# Shaping a nanobody against an ArsR-type helix-turn-helix protein

A protein surface that mixes hydrocarbon with charge poses two problems at once: a binder must cover the nonpolar groups while leaving the charged ones with water or a suitable partner. This site, on a bacterial HTH arsR-type domain-containing protein, set leucines and alanines among glutamates, an arginine and several amides. All structures and binding effects described here were computed, and none were measured.

Target sequence: MQMAHNGTMSPEALILVAARFKVLAEPTRLQILQLLRNGEASVNELTEAVASTQPNVSKHLRVLQEADLVARRQDGNNVFYSIADKTVFKLCDVVCGSLKNKFEEQAAIFA

Starting nanobody (VHH): DVQLQASGGGSVQAGGSLRLSCVASQNITTFESMGWYRQVPGSQRERVALIKGDSTEYAGSVEGRFTISRDNAKNSIYLQMNNLKPEDSAVYYCRALFGAFYWGQGTQVTVSS

The predicted pose of the binder on its target:
Amino acid sequence: MQMAHNGTMSPEALILVAARFKVLAEPTRLQILQLLRNGEASVNELTEAVASTQPNVSKHLRVLQEADLVARRQDGNNVFYSIADKTVFKLCDVVCGSLKNKFEEQAAIFA
Amino acid sequence: DVQLQASGGGSVQAGGSLRLSCVASQNITTFESMGWYRQVPGSQRERVALIKGDSTEYAGSVEGRFTISRDNAKNSIYLQMNNLKPEDSAVYYCRALFGAFYWGQGTQVTVSS
Repeated sequence: MQMAHNGTMSPEALILVAARFKVLAEPTRLQILQLLRNGEASVNELTEAVASTQPNVSKHLRVLQEADLVARRQDGNNVFYSIADKTVFKLCDVVCGSLKNKFEEQAAIFA
Repeated sequence: DVQLQASGGGSVQAGGSLRLSCVASQNITTFESMGWYRQVPGSQRERVALIKGDSTEYAGSVEGRFTISRDNAKNSIYLQMNNLKPEDSAVYYCRALFGAFYWGQGTQVTVSS
């Protein structure tokens, strides 16, 4: 698959990139990724930290796993998740930095 | 980021007491929660005690014997462990929740019969 030619993305790359952004376009999934940044956590731990129901958190974890952003590990009766693709945080950092600069510019107008 | 340092482990005879301390590198009043976990080699880490706002929670196996407390001025939490049993032997870790989970280095507790 060719991802880019002459500085433009192929039609196939556009589909794949858009699909990645759709997975990330959910505050709960972003929160789950942030919680896992420093190591694995169990579904119970994630559910408590997200302040949501376990079925809802499990649904989001499945979406993240199918996108290869998290990895699942079963240990007896407990299921653990960890980050499978750390580059997601580079993308999030860029977006957060851009938003921060925009809000600081707007705030400076009213100082 | 958040750095946590646990201390106070050691060896005691069954029935004895120990007090663990965990010092954070920043103001712990901003943390969503803090807690103590323990791990026996070959087993998974289990939660022992949690402090969240004004609430505390304990594992059933330690309730009535262990007490978690907080000293905001020293950026610290503590675990007072009374009436220790051999099954309490483990490496104890402190954890903070501040947007993500942060773990301290472990401190060994050994309870001999």

Residues are numbered sequentially along each chain, without an antibody numbering scheme. Each trial made substitutions in the reference, the best design up to that point, and was compared with it.

## CDR3 and the loop at target N38

In the starting model, the binder's CDR3 lay across target Q34, L35, N38, A41, E45 and A49. Binder R95 and framework R47 formed salt bridges with target E45 and E48, respectively.

In trial 1, Y102P weakened predicted binding. The binder's tyrosine had rested against target N38, whereas the variant could not be placed reliably. Proline removes the aromatic ring and restricts the backbone, and either might have mattered.

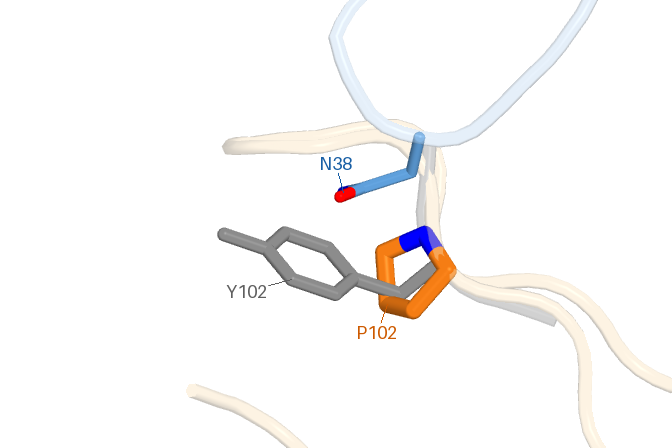
Y102P, overlaid on the earlier pose near target N38, with the old side chain gray, the new one orange and target residues blue, as in all the close-ups. Only one of the repeated predictions is pictured each time, with dashes for its possible hydrogen bonds; some don't hold up in repeat predictions, and the text doesn't count them.

For Y102L, in trial 2, the computed verdict on binding was a decline. Leucine spares the backbone proline's restriction, yet the pose was again uncertain. This suggested that the flat ring beside target N38 was useful in the starting design.

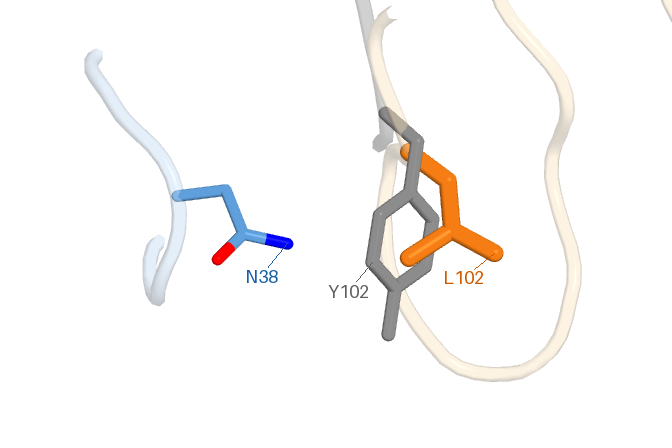
Y102L beside target N38.

With R95G/F101R/Y102F, in trial 3, the binder was predicted to hold the target less firmly. These CDR3 substitutions removed the arginine paired with target E45, put a charge where F101 had touched target L35, A41 and E45, and took the hydroxyl from Y102. No dependable pose emerged, and their effects could not be separated.

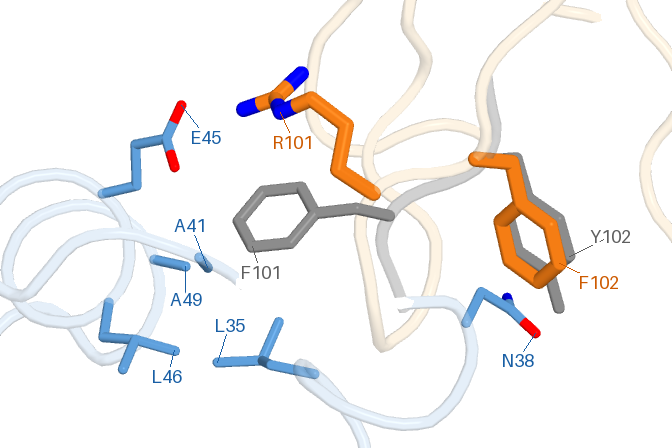
F101R/Y102F, overlaid on the earlier pose near target L35, N38, A41 and E45.

I'd call A100L, in trial 4, a predicted loser for binding. The binder's alanine had touched target L35. A larger hydrophobic group might have extended that contact, but the variant's placement was unreliable, perhaps because room was limited.

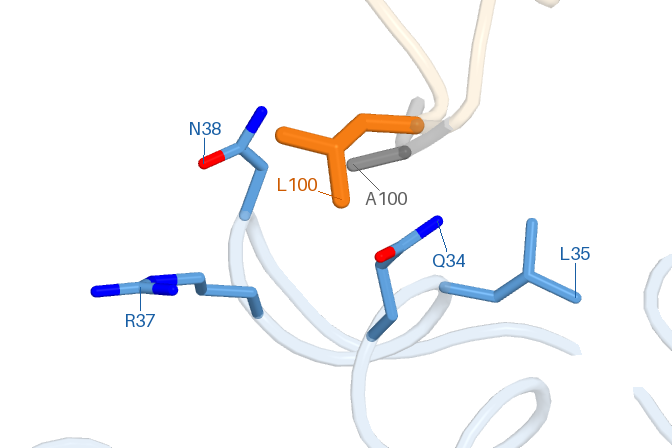
A100L with target Q34, L35, R37 and N38.

The A100S/F101Y/Y102V variant of trial 5 was expected to bind less tightly than the reference. It added hydroxyls at two positions touching target L35 and removed the ring beside N38. Polar groups are costly to bury, though the uncertain model could not identify a cause. The starting design remained the reference.

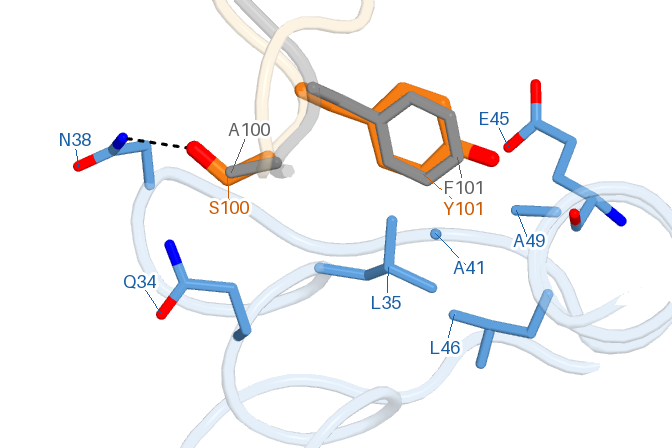
F101Y/A100S near target L35, N38, A41 and E45.

## CDR1 and the acidic helix

After E32S/S33W/L97A, in trial 6, predicted binding improved greatly. Neither CDR1 position had made a steady contact before. Now S32 touched target A49, while W33 lay against target E45, E48 and A49 and hydrogen-bonded to the backbone of E45. In CDR3, A97 only grazed A49, which leucine had contacted more fully.

Elsewhere, binder Y37 gained a hydrogen bond to target E45, and K52 gained one to the backbone of E48. Binder Q44 lost its contact with target N78, G99 lost its bond to Q34, and binder E57 came close to the like-charged E48.

Tryptophan offers both a broad face and a hydrogen-bond donor, a plausible match for this helix, and removing E32 may have eased repulsion. The gain nevertheless belonged to the three substitutions together, and all were carried into the new reference.

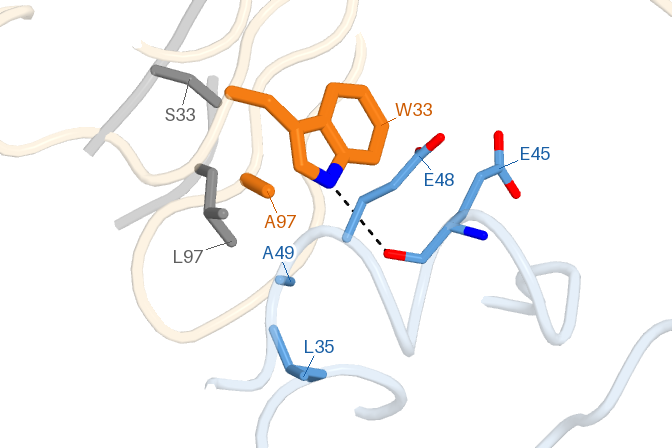
S33W/L97A with target L35, E45, E48 and A49.

In trial 7, S32M reduced modelled binding. Methionine touched target A49 just as serine had, so the contacts did not explain the decline.

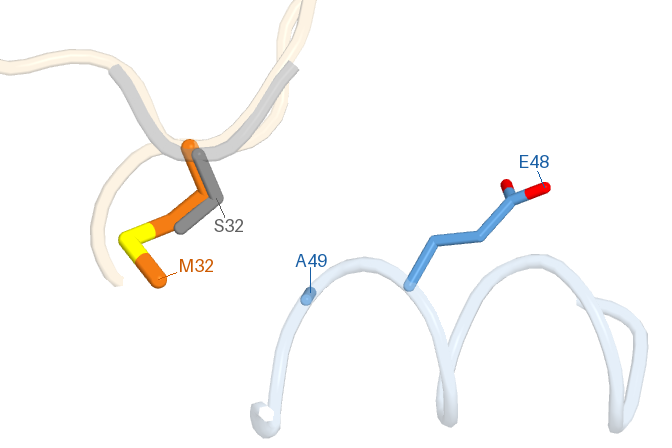
S32M near target E48 and A49.

## The patch around target L35

For F101L, in trial 8, the predicted verdict was steady binding. In the reference, binder F101 touched target L35, A41, E45, L46 and A49, and made hydrogen bonds involving the main chain with L35 and N38. Leucine kept those bonds but packed only against L35. Binder A100 lost its L35 contact, while Y37 gained packing against E45. The ring appeared replaceable, but the reference kept it.

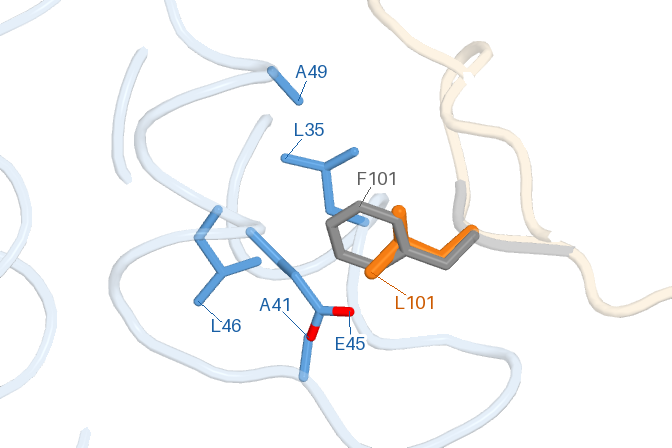
F101L with target L35, A41, E45, L46 and A49.

With F101Y, in trial 9, the binder was predicted to hold the target far less firmly, and its position became uncertain. The only addition was a hydroxyl, which may have lacked room or a partner in the largely nonpolar patch that phenylalanine had covered.

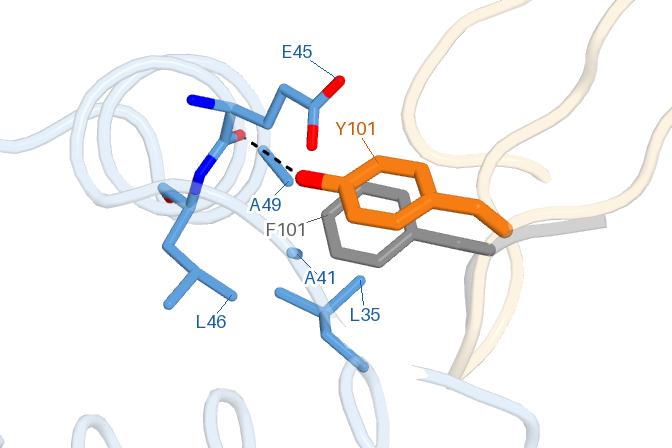
F101Y with target L35, A41, E45, L46 and A49.

I'd call F101M, in trial 10, neutral for predicted binding. Methionine kept the packing against target L35, A41, E45 and L46 and the bond to N38. It lost the A49 contact and the main-chain bond to L35, and binder A100 again left L35. A flexible nonpolar chain seemed an adequate substitute, but F101 stayed.

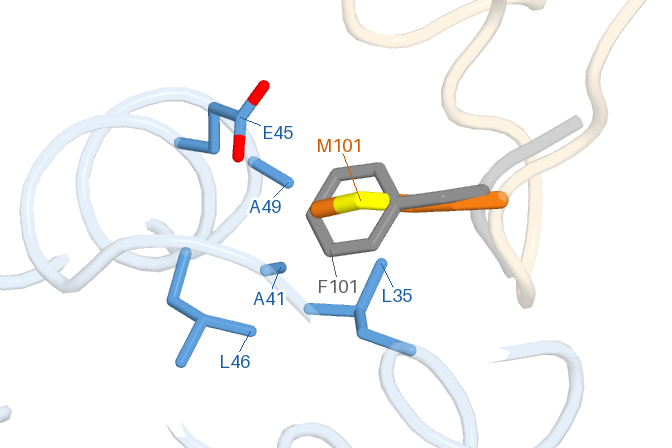
F101M with target L35, A41, E45, L46 and A49.

The S32P/G99P/Y102V variant of trial 11 was expected to bind about as tightly as the reference. P32 lost touch with target A49, P99 traded a main-chain bond with L35 for contact with Q34, and V102 skimmed N38 as tyrosine now did. Binder W33 switched its hydrogen bond to target E48, K52 packed against E48 instead of bonding to it, and A100 left L35. Gains and losses may have cancelled, and the set was not kept.

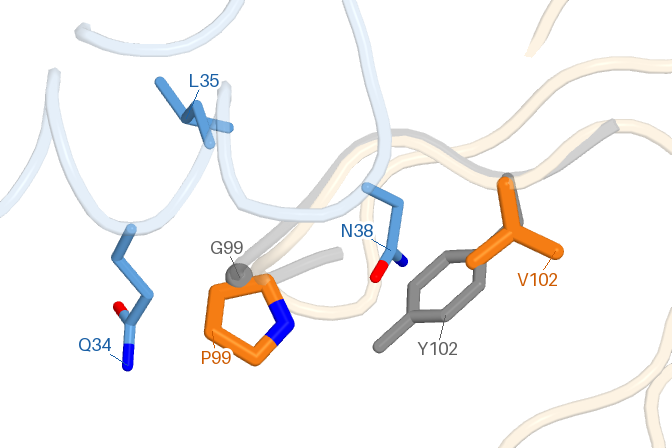
G99P/Y102V near target Q34, L35 and N38.

After E57R/A100W/Y102R, in trial 12, computed binding deteriorated sharply. In CDR2, R57 removed the like-charge pairing with target E48 but hardly reached that residue. W100 added target Q34 and N38 to alanine's contacts with L35 and R37, while R102 made no lasting contact. The pose shifted, costing the S32 contact with A49, the W33 bond to E45 and the G99 bond to L35. Bulk at position 100 may have displaced the binder, although this trial did not isolate it.

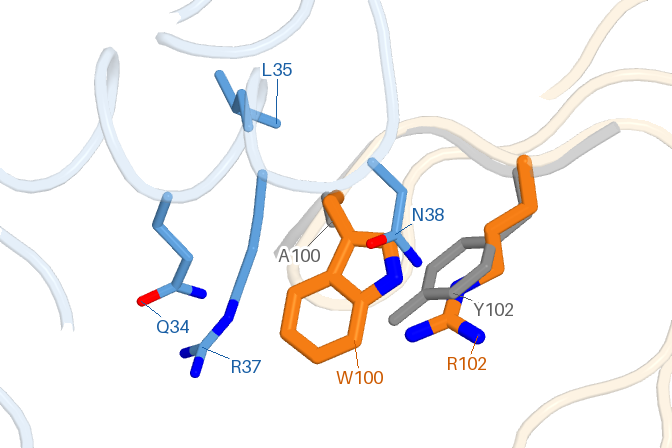
A100W/Y102R near target Q34, L35, R37 and N38.

In trial 13, F101V greatly weakened predicted binding and left no trustworthy pose. Valine is nonpolar like the tolerated leucine and methionine, but it is shorter and branches next to the backbone. It probably could not fill the patch as they did.

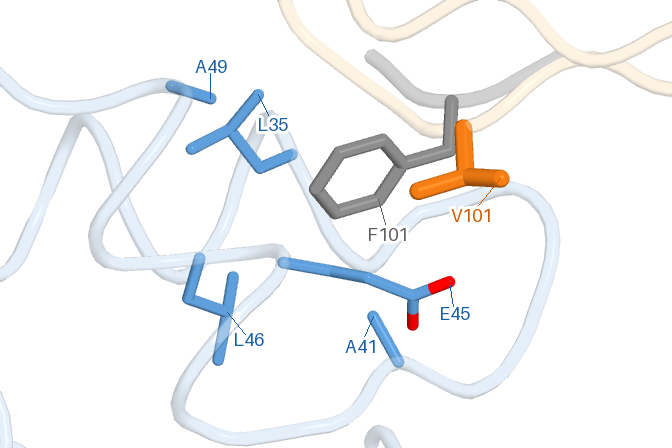
F101V, overlaid on the earlier pose near target L35, A41, E45, L46 and A49.

## CDR3 and the flanking helices

For G99N, in trial 14, the computed verdict was improved binding. Glycine's main-chain bond with target L35 gave way to a hydrogen bond from asparagine to target R37, and binder S32 gained one to the backbone of A49. An amide oxygen is a natural acceptor for arginine, which may explain part of the gain. This variant became the reference.

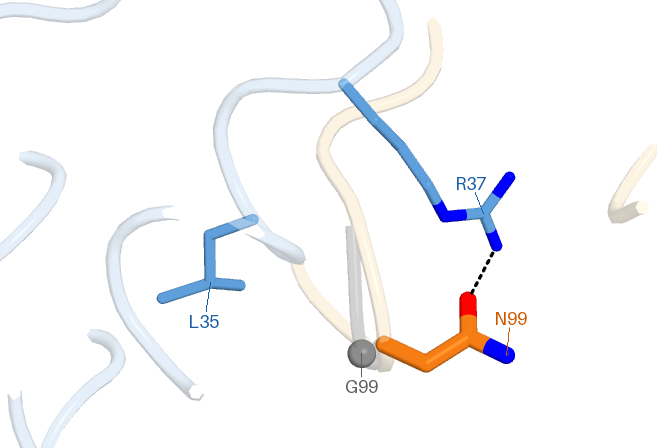
G99N with target L35 and R37.

With F101Y, in trial 15, the new reference was predicted to hold the target much less firmly. The contacts of phenylalanine around target L35 again gave way to an uncertain pose, so the hydroxyl appeared unwelcome with either glycine or asparagine at position 99.

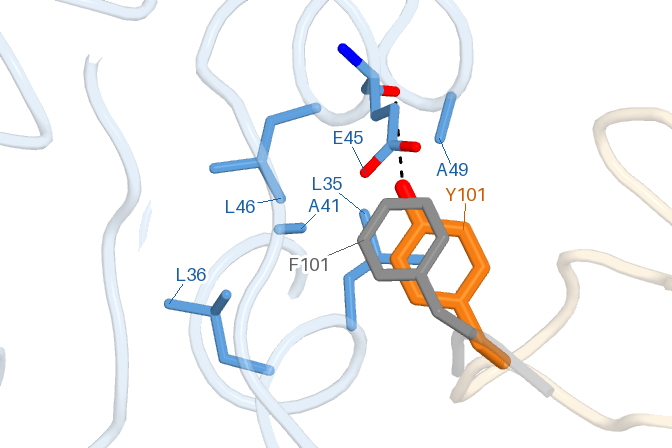
F101Y near target L35, L36, A41, E45 and L46.

I'd call S32D/A97R/F98W, in trial 16, a heavy loser in predicted binding. It placed an acid where serine had bonded to target A49 on the acidic helix, and enlarged two CDR3 residues that had only brushed A49 and L35. Repulsion and crowding were both plausible, but the model was too uncertain to distinguish them.

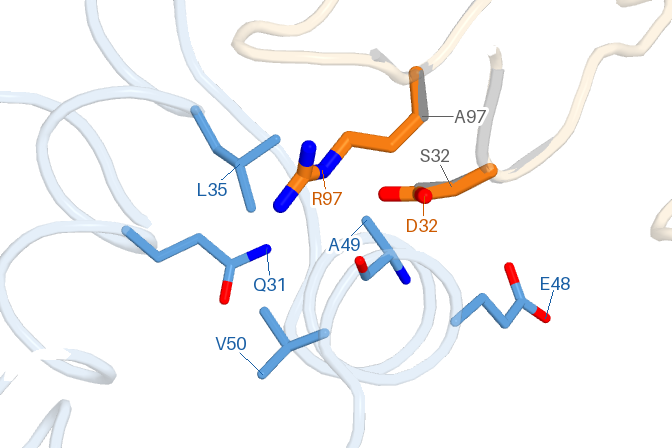
S32D/A97R, overlaid on the earlier pose near target L35, E48, A49 and V50.

The A97L variant of trial 17 was expected to bind far less tightly than the reference. The restored leucine contacted target A49 more fully than alanine, and binder Q44 gained a hydrogen bond to N78. However, S32 lost both its packing and its bond with A49, and binder D1 lost a salt bridge to target R37. Alanine's value probably lay in leaving room for CDR1 to reach the helix.

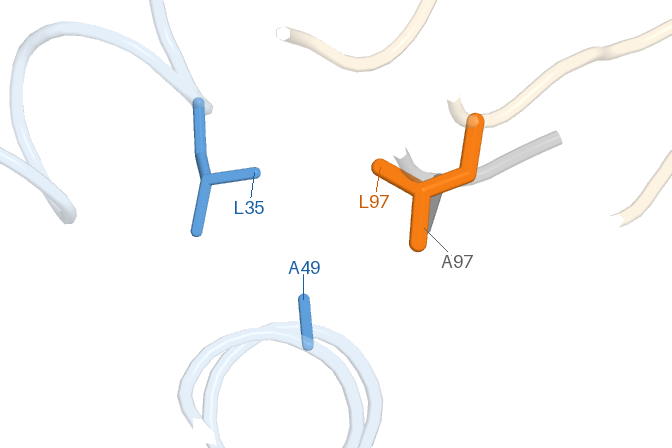
A97L with target L35 and A49.

After R95K/A97Y/F101I, in trial 18, predicted binding fell steeply. Binder R95 had paired with target E45 and bonded to the backbone of E40, and lysine keeps that charge with fewer hydrogen-bond donors. Tyrosine enlarged position 97, and isoleucine brought valine-like branching to position 101. With no reliable pose, none could be singled out.

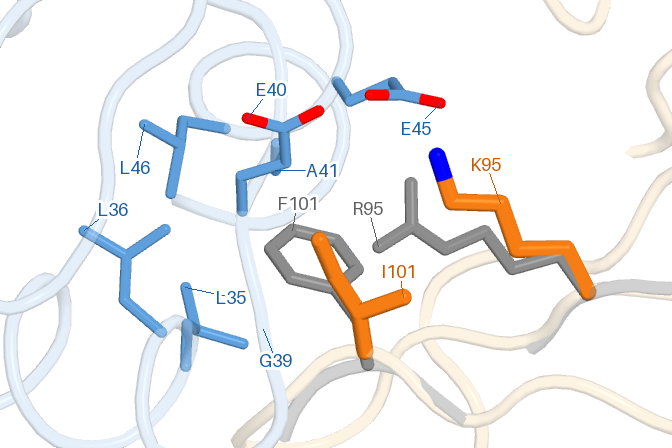
F101I/R95K, overlaid on the earlier pose near target L35, E40, A41 and E45.

## What the target asks of a binder

The best design carried E32S/S33W/L97A/G99N. It had a confidently modelled interface and far better predicted binding than the start.

Final sequence: DVQLQASGGGSVQAGGSLRLSCVASQNITTFSWMGWYRQVPGSQRERVALIKGDSTEYAGSVEGRFTISRDNAKNSIYLQMNNLKPEDSAVYYCRAAFNAFYWGQGTQVTVSS

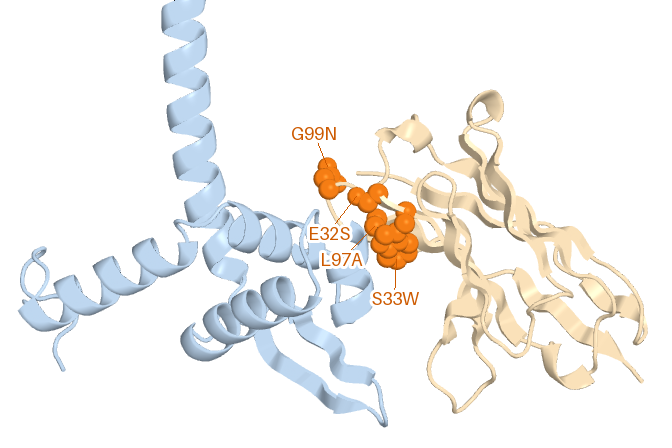
The final complex, with the target pale blue, the binder pale orange and side chains that differ from the start as orange spheres.

The predictions favored a nonpolar side chain with enough reach at binder position 101, over target L35, A41 and L46. Phenylalanine, leucine and methionine all served, whereas tyrosine and valine did not. Along the acidic helix, they favored W33 together with small residues at 32 and 97. Binder R95 and R47 supplied countercharges for target E45 and E48, and Y37 and K52 added hydrogen bonds, though none of these was tested alone.

Around target R37, the favored design offered polar partners: N99, supported by its own trial, along with D1 and Y102. Alanine remained the preferred residue at 100. The main thing to avoid was extra bulk at 32, 97 or 100, since a fuller local contact could come at the expense of the fit elsewhere.